Tuning a minibinder against a YlbF family regulator

The target is a YlbF family regulator from a Phycisphaerae bacterium, and the sequence used may be one domain of it. The binding site lies on its helices.

Target sequence: MDAILKLADQLGKTIAQSKQAADYRTAREAMNAQPEAMTLLKDFTEQFGKITELTQKQQPIEPEDKHKLNDLQSKLAAQETFKAFSAAQVEYTDMMRKVSQTLLHHLQGTEGWSEQSQR

The starting binder is a helical miniprotein of 92 residues: SEDEIKFIKFIVIIIAAIGFQGDQVAEALENNDDISPEDLKEVKEKLEKLLKQAEFLIKILKKFADDGDEEYKKYFEELKELTKDIKELLSQ

The predicted pose of the binder on its target:
């Protein structure tokens, strides 16, 4: 078995067992299990999509369309399950970015962590 | 400003909403090796709608990110990564 694939498998297992991955899975499951939050997410995304399409076609956006978007945004943002998902998504994405940067550093032979450490 | 704070909140919320739906689609594709042609078409249509929304936001955010605001640069980069993930799913 290729040593590279063995290490990649170990990395994948470690990521899957991380707190960030576990919290992300839990938050996604909580969202999927709450019909009100899922309906708000669907309705918000559809309303934003409508406004995007109207803008691209250079058609007028009615005041009612803007009010509906704002109302859906406020209701979705108030859902505790969505707040938890949004927070978990940030942490998971940040971890995965660091993993990618670590891999790129070794593949390209560039300077290591110095730019991230200098913040 | 209150208008800038409202806009940033909107950006955070829509990025999370697009990301959630993209992840649902990715999970459905990974767990269904025998997806029907009809279901695959529906999945691709949903991904294309998400991509259009993300690309629309990228155009808006580019102006603010180019002006050097660090917070808008962060969301611009997150949205570009999200768009890259959606495009990869579409290529499957």
């Amino acid at each position: 078995m290729d040593a590279i694939l063995k290490l990649a498998d170990q990395l994948g297992k470690t990521i899957a067992q991380s707190k960030q991955a576990a919290d992300y899975r839990t938050a996604r499951e909580a969202m999927n299990a709450q019909p009100e939050a899922m309906t708000l997410l669907k309705d918000f995304t559809e309303q934003f999509g409508k406004i995007t399409e109207l803008t691209q076609k250079q058609q007028p956006i009615e005041p009612e369309d803007k009010h509906k978007l704002n109302d859906l945004q406020s209701k979705l943002a108030a859902q505790e399950t969505f707040k938890a998902f949004s927070a978990a998504q940030v942490e998971y994405t940040d971890m995965m970015r660091k993993v990618s940067q670590t891999l790129l550093h070794h593949l390209q032979g560039t300077e290591g962590w110095s730019e991230q450490s200098q913040r | 400003s209150e208008d800038e704070i409202k806009f940033i909140k909107f950006i955070v919320i829509i990025i999370a909403a697009i990301g959630f739906q993209g992840d649902q689609v990715a999970e459905a594709l990974e767990n269904n090796d025998d997806i029907s042609p009809e279901d695959l078409k529906e999945v691709k249509e949903k991904l294309e709608k998400l991509l259009k929304q993300a690309e629309f936001l990228i155009k808006i955010l580019k102006k603010f990110a180019d002006d050097g605001d660090e917070e808008y640069k962060k969301y611009f980069e997150e949205l570009k990564e999200l768009t890259k993930d959606i495009k990869e799913l579409l290529s499957q």

The site includes the target's nonpolar Met31, Leu41, Phe44, Phe48, Phe82 and Phe85, along with polar residues such as Arg28, Thr45, Gln73 and Gln89. All structures and outcomes here come from computer prediction, and real binding may differ. Each mutant is made from, and compared with, the best binder so far, called the working design.

1. The binder's Ala16, in its first helix, rests against the target's Phe82 and Ser86. Is Ala16Arg predicted to be better, worse or a tie? A tie. Arginine keeps those neighbors and reaches the target's Gln89 with a hydrogen bond. The position evidently has room for a long side chain, but an exposed hydrogen bond may gain little over bonding to water. Alanine stays.

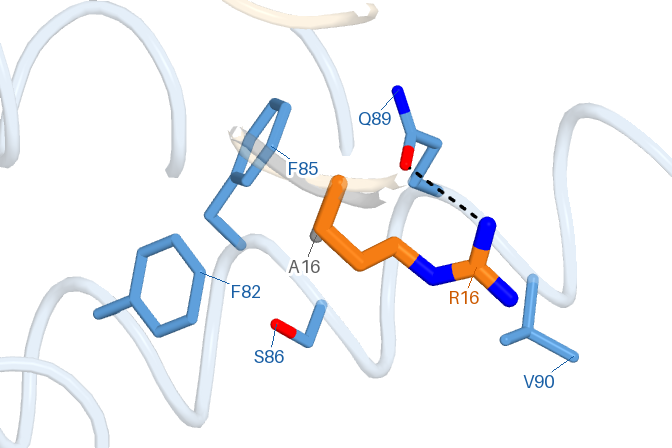
Ala16Arg beside the target's Phe82, Ser86 and Gln89, with the old side chain gray, the new one orange and target residues blue. Here and below, any dashes link polar atoms that lie close in one sampled model; the text goes by what most predictions agree on, which may be fewer bonds.

2. The binder's Lys6 grazes the target's Gln73, while its Phe10 lies against Phe44, Phe48, Leu69 and Gln73. Does Lys6Arg + Phe10Leu leave the target bound more firmly in the prediction? No, about as firmly. Arg6 also only grazes Gln73, and Leu10 keeps Phe44 and Gln73 but lets go of Phe48 and Leu69. Those lost contacts may matter little, or the mutations may offset each other. Neither is kept.

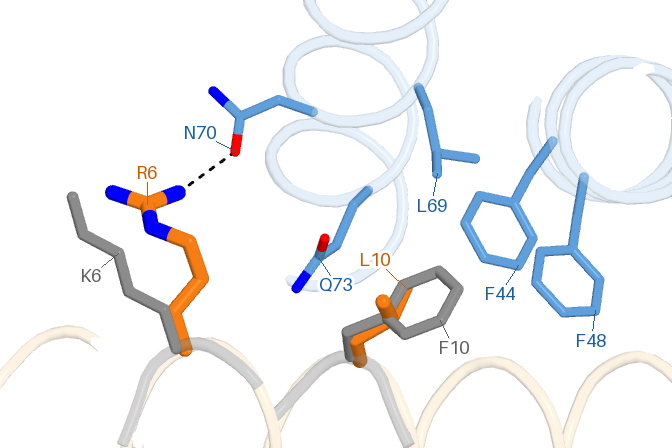
Lys6Arg + Phe10Leu, with the target's Phe44, Phe48, Leu69 and Gln73.

3. The binder's Phe20 nestles among the target's Arg28, Met31, Met38, Leu41 and Phe85. What is the predicted effect of Phe20His on binding? Strongly negative. Histidine still touches Met38, Leu41 and Phe85 and forms a hydrogen bond to Asn32, but loses Arg28 and Met31. A polar ring probably pays too much to shed its water in this greasy pocket.

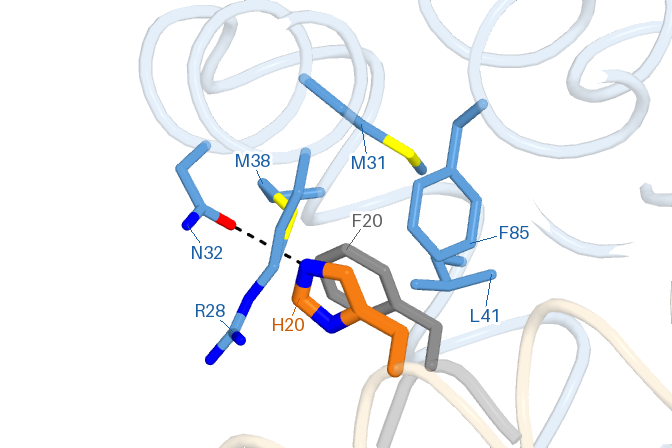
Phe20His among the target's Arg28, Met31, Asn32, Met38, Leu41 and Phe85.

4. Near that pocket, the binder's Asp23 touches and hydrogen-bonds to the target's Tyr24. How would you rate the predicted outcome of Phe20Arg + Asp23Leu: better, worse or a tie? Far worse. The mutant cannot be placed reliably on the target, so its contacts are unknown. Putting a positive charge in a nonpolar pocket beside the target's Arg28 is a plausible cause, but so is removing the aspartate.

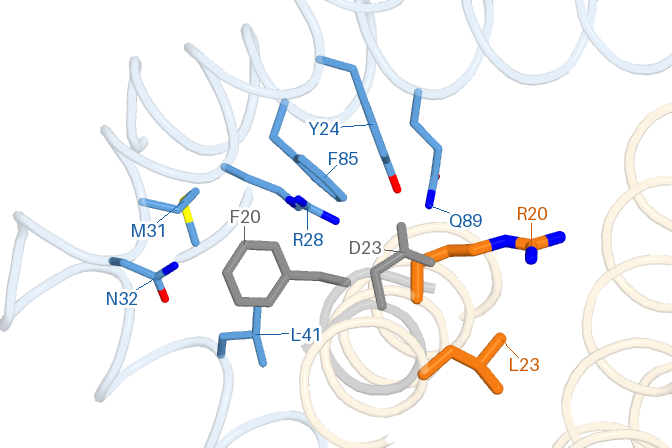
Phe20Arg + Asp23Leu laid onto the earlier design's pose, near the target's Tyr24, Arg28, Met31 and Phe85.

5. Taken alone, is Phe10Leu, at the ring touching the target's Phe44, Phe48, Leu69 and Gln73, expected to tighten the hold? No, it holds about as firmly. Leucine again keeps only Phe44 and Gln73, and the binder's Leu57 again slips off the target's Phe48. A smaller hydrophobic side chain seems sufficient here, though with no gain the working design retains phenylalanine.

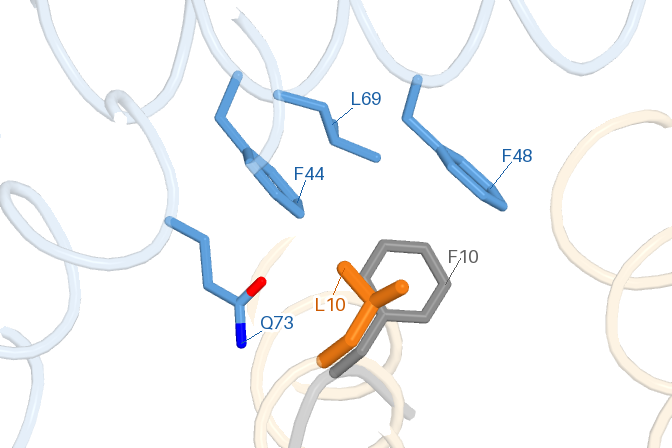
Phe10Leu with the target's Phe44, Phe48, Leu69 and Gln73.

6. The binder's Lys52, in its second helix, just brushes the target's Thr52, and Phe10 still has its contacts around the target's Phe44. What does Phe10Tyr + Lys52Glu do to predicted binding? The effect is negative. Tyrosine keeps all the old ring's partners and adds Asn70, while Glu52 makes no lasting contact. Elsewhere some contacts form and others break, including that of the binder's Ala17 with Phe44. The added hydroxyl or the reversed charge could be responsible; the contacts do not settle it.

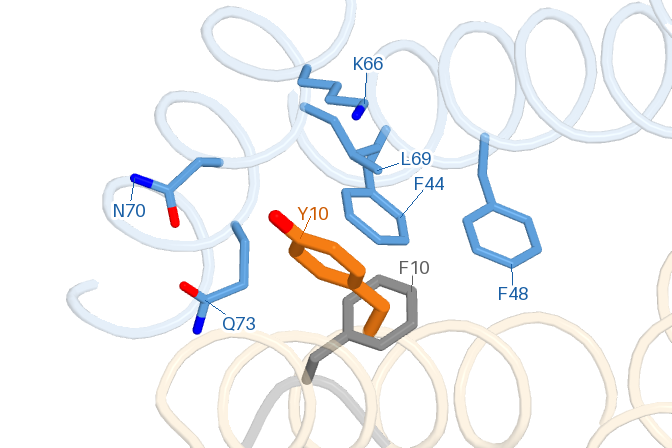
Phe10Tyr near the target's Phe44, Phe48, Leu69, Asn70 and Gln73.

7. Also in the second helix, the binder's Phe56 covers the target's Phe48, Thr52 and Thr55. Does Phe56Met come out better, worse or tied in the prediction? Worse. Methionine keeps the threonines but misses Phe48, as does the neighboring binder residue Leu57. A slim, flexible chain probably covers this surface less well than a broad ring.

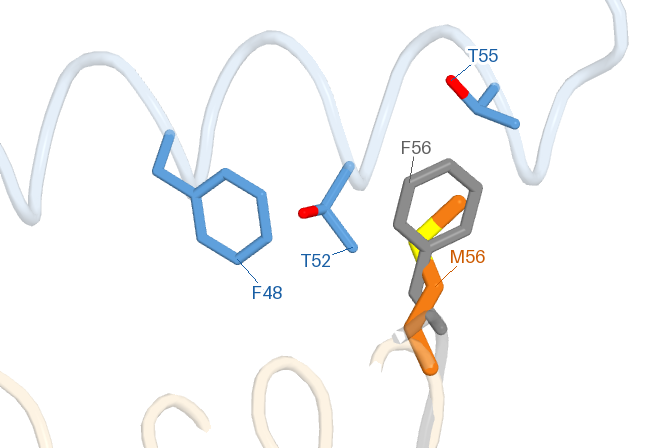
Phe56Met against the target's Phe48, Thr52 and Thr55.

8. The binder's Glu27 forms a salt bridge with the target's Arg28, and Phe56 spans Phe48 and the nearby threonines. I'm curious: is Glu27Phe + Phe56Gln predicted to grip more firmly? No, less firmly. Phe27 finds no lasting partner, and Gln56 touches the target's Thr52 and Gln56 but not Phe48. Losing either the charge pair or the aromatic cover could explain the drop.

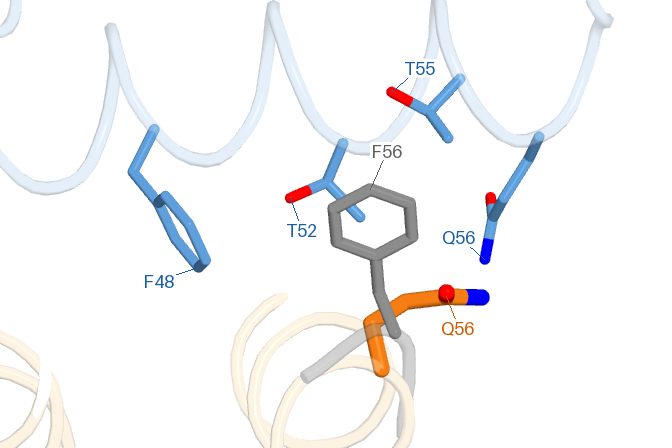
Phe56Gln with the target's Phe48, Thr52, Thr55 and Gln56.

9. Back in the pocket lined by the target's Met31, Met38, Leu41 and Phe85, what effect is Phe20Asn expected to have? A strongly negative one, with no dependable binding arrangement emerging. Asparagine is small and polar, so it would leave space unfilled and bring an amide into oily surroundings. As with histidine, the pocket appears to disfavor polarity.

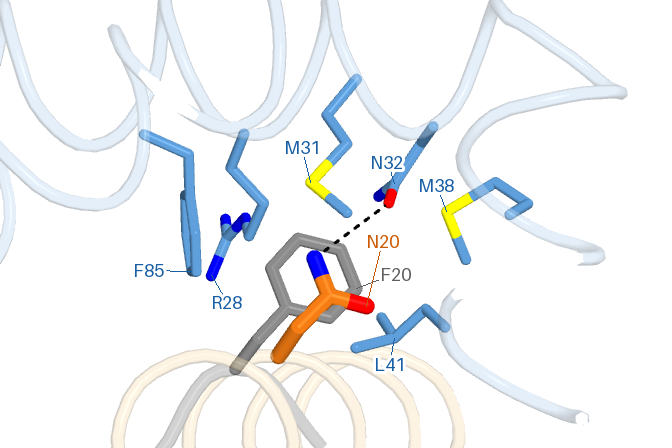
Phe20Asn with the target's Arg28, Met31, Met38, Leu41 and Phe85.

10. The binder's Gly22, in the first helix, makes no lasting contact with the target. Is the forecast for Gly22Met better, worse or a tie? Better, and this mutant becomes the working design. Methionine makes no lasting contact either, so the interface does not explain the gain. Glycine tends to destabilize helices, and methionine may steady the one that carries much of the binding surface.

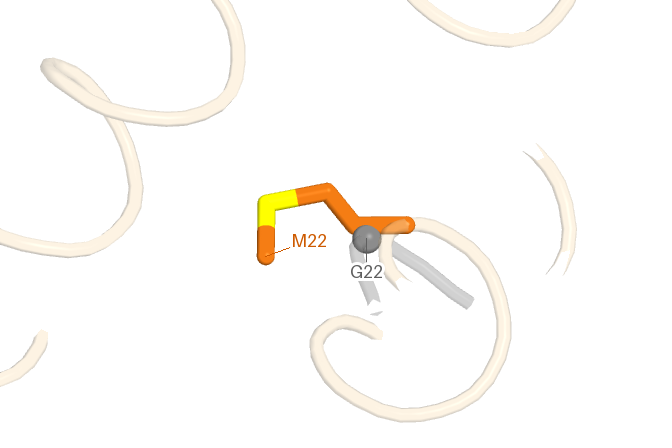
Gly22Met, with no target residue close enough to be drawn.

11. With Met22 in place, does Phe56Asn, replacing the ring over the target's Phe48, Thr52 and Thr55, give a firmer predicted hold? No, a less firm one. Asparagine hydrogen-bonds to Thr52 but loses Phe48 and Thr55. That bond apparently cannot make up for the surface a large ring covers, and the mutant is set aside.

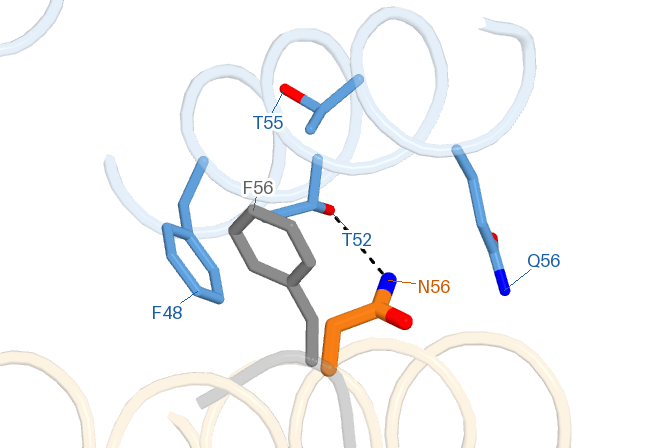
Phe56Asn beside the target's Phe48, Thr52, Thr55 and Gln56.

12. The binder's Ile13 touches the target's Phe44, Gln73 and Phe82, and Phe20 fills the pocket of Arg28, Met31, Met38, Leu41 and Phe85. What is the computed effect of Ile13Val + Phe20Leu? Positive, and both join Met22 in the working design. Val13 keeps Phe44 and Phe82 and trades Gln73 for Leu76, while Leu20 keeps Arg28, Met31 and Phe85. The binder's Lys9 now meets Gln73, its Ala16 meets Phe85, and its Ile15 backbone hydrogen-bonds to Gln89, although Phe10 leaves the target's Phe48. Smaller side chains that remain nonpolar may let the helix settle more comfortably, but neither mutation can be credited alone.

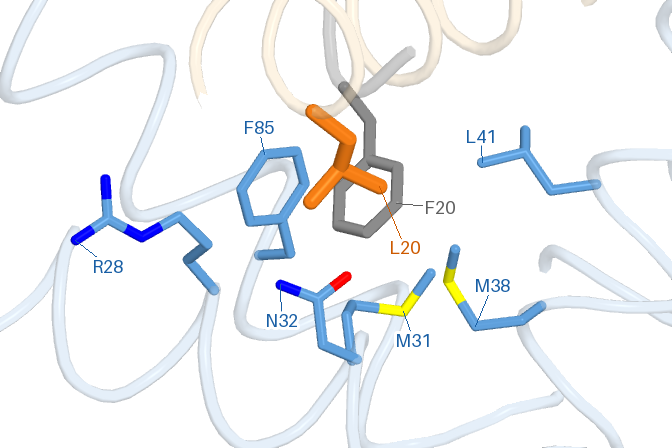
Phe20Leu among the target's Arg28, Met31, Met38, Leu41 and Phe85.

13. The binder's Gln24 now only skims the target's Asn32, and Lys74, in the third helix, has no regular target partner. Would you tag Gln24Asn + Lys74Arg as predicted better, worse or tied? Far worse. Asn24 hydrogen-bonds to the target's Arg28 and Asn32, and Arg74 stays clear. The salt bridge to Arg28 passes from the binder's Asp23 to its Glu27. That rearrangement, or asparagine's weaker taste for helices, may contribute, but the contacts do not clearly explain so large a fall.

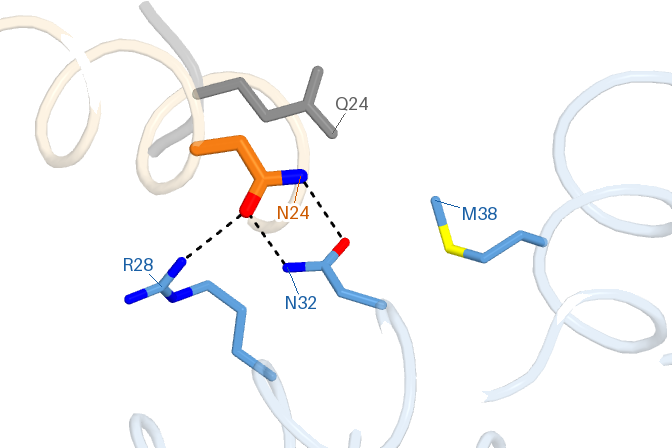
Gln24Asn near the target's Arg28, Asn32 and Met38.

14. In the working design, the binder's Lys52 has no persistent contact with the target. Is Lys52Arg modelled to bind more firmly? No, about as firmly. Arginine preserves the charge and likewise stays off the target, which probably explains the tie. Lysine remains.

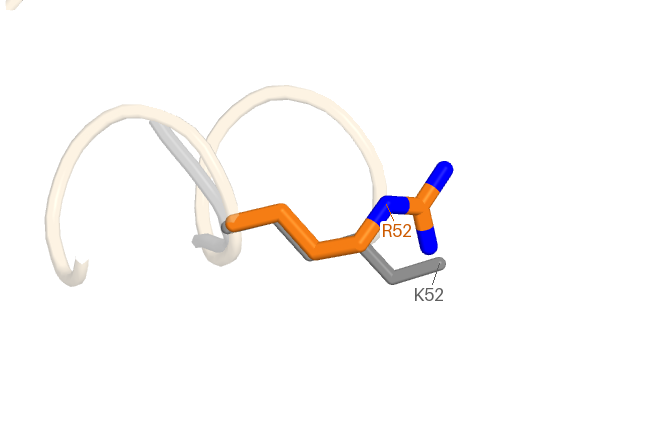
Lys52Arg, with no target residue near enough to show.

15. The binder's Glu30, late in the first helix, does not engage the target. What effect is predicted for Glu30Lys? A neutral one. Lysine does not engage it either, so the charge at this spot seems unimportant, and glutamate stays.

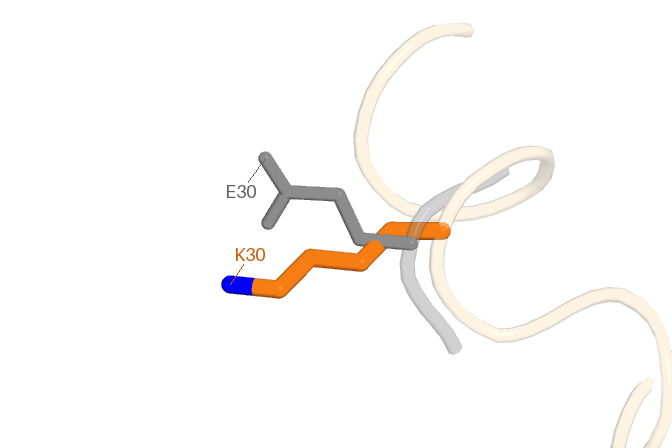
Glu30Lys, with no target residue within drawing distance.

16. The binder's Leu61, in the second helix, also lies off the interface. Is Leu61Ile expected to be better, worse or a tie? A tie. Isoleucine has similar size and greasiness and gains no target contact, so little seems to change. It is not adopted.

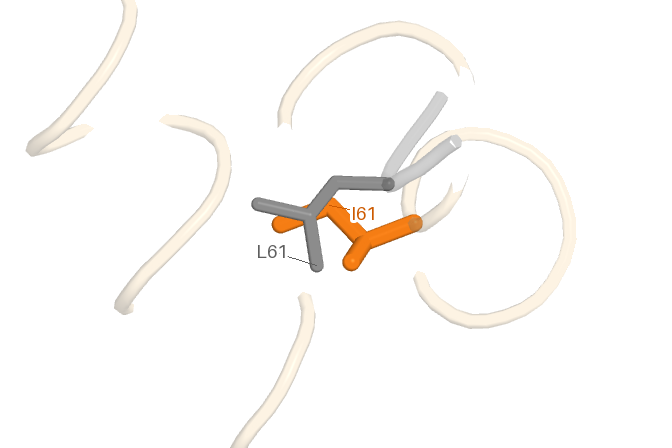
Leu61Ile, with no target residue close by to draw.

17. The binder's Asp23 hydrogen-bonds to the target's Tyr24 and forms a salt bridge with Arg28. Its Gln53 hydrogen-bonds to the backbone of the target's Thr45 and lies against Phe48 and Gly49. Does Asp23Glu + Gln53Leu bind more firmly in the prediction? No, less firmly. Glu23 keeps the salt bridge but loses Tyr24, and Leu53 touches Phe48 and Thr52 but cannot make the backbone bond. The binder's Ile15 also loses its bond to Gln89. New nonpolar contacts appear elsewhere but seem not to repay the lost hydrogen bonds, though the blame cannot be divided between the mutations.

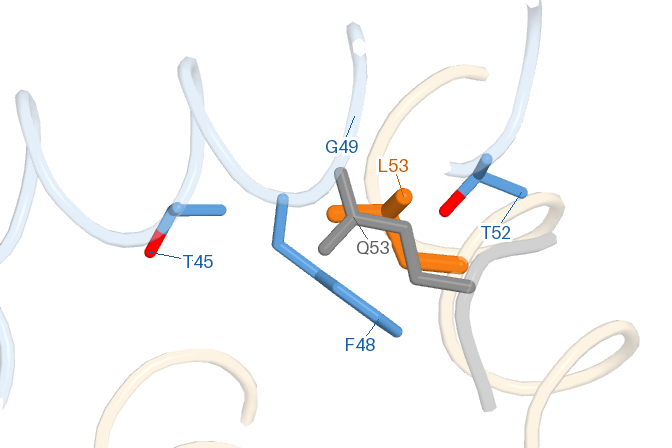
Gln53Leu with the target's Thr45, Phe48, Gly49 and Thr52.

The best design overall carries Ile13Val + Phe20Leu + Gly22Met. It is predicted to be far better than the starting binder, with a confidently modelled interface.

Final sequence: SEDEIKFIKFIVVIIAAIGLQMDQVAEALENNDDISPEDLKEVKEKLEKLLKQAEFLIKILKKFADDGDEEYKKYFEELKELTKDIKELLSQ

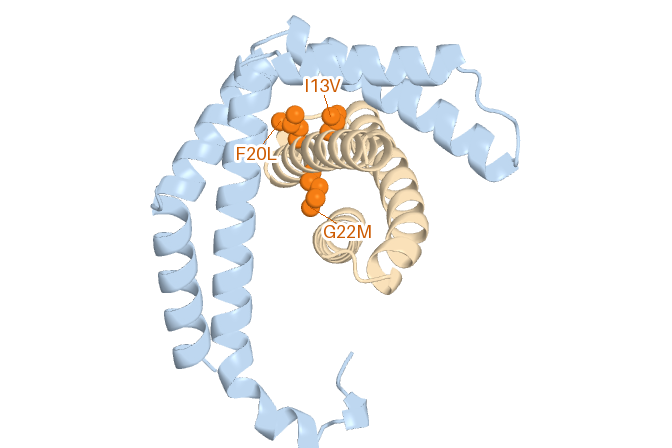
The whole final complex, with the target pale blue, the binder pale orange and the side chains that differ from the start as orange spheres.

What does this target want from a binder? The predictions favor a nonpolar face on the first helix, with binder positions 10, 13, 14 and 16 covering the target's Phe44, Phe48, Leu76, Phe82 and Phe85. Position 10 takes phenylalanine or leucine, and arginine at 16 offers nothing over alanine. Position 20, against the target's Met31 and Phe85, needs a hydrophobic side chain, with leucine there and valine at 13 the best pairing tried. At 22, methionine is favored over glycine despite lying off the interface.

On the second helix, the predictions favor phenylalanine at 56, over the target's Thr52 and Thr55, with Leu57 against the target's Phe48. They also support keeping the binder's Asp23 for the target's Tyr24 and Arg28, its Gln53 for the Thr45 backbone, and its Gln24, although these were only changed in pairs. They argue against polar or charged residues at 20, against smaller or more flexible ones at 56, and against assuming that a new hydrogen bond is worth the nonpolar contact it replaces.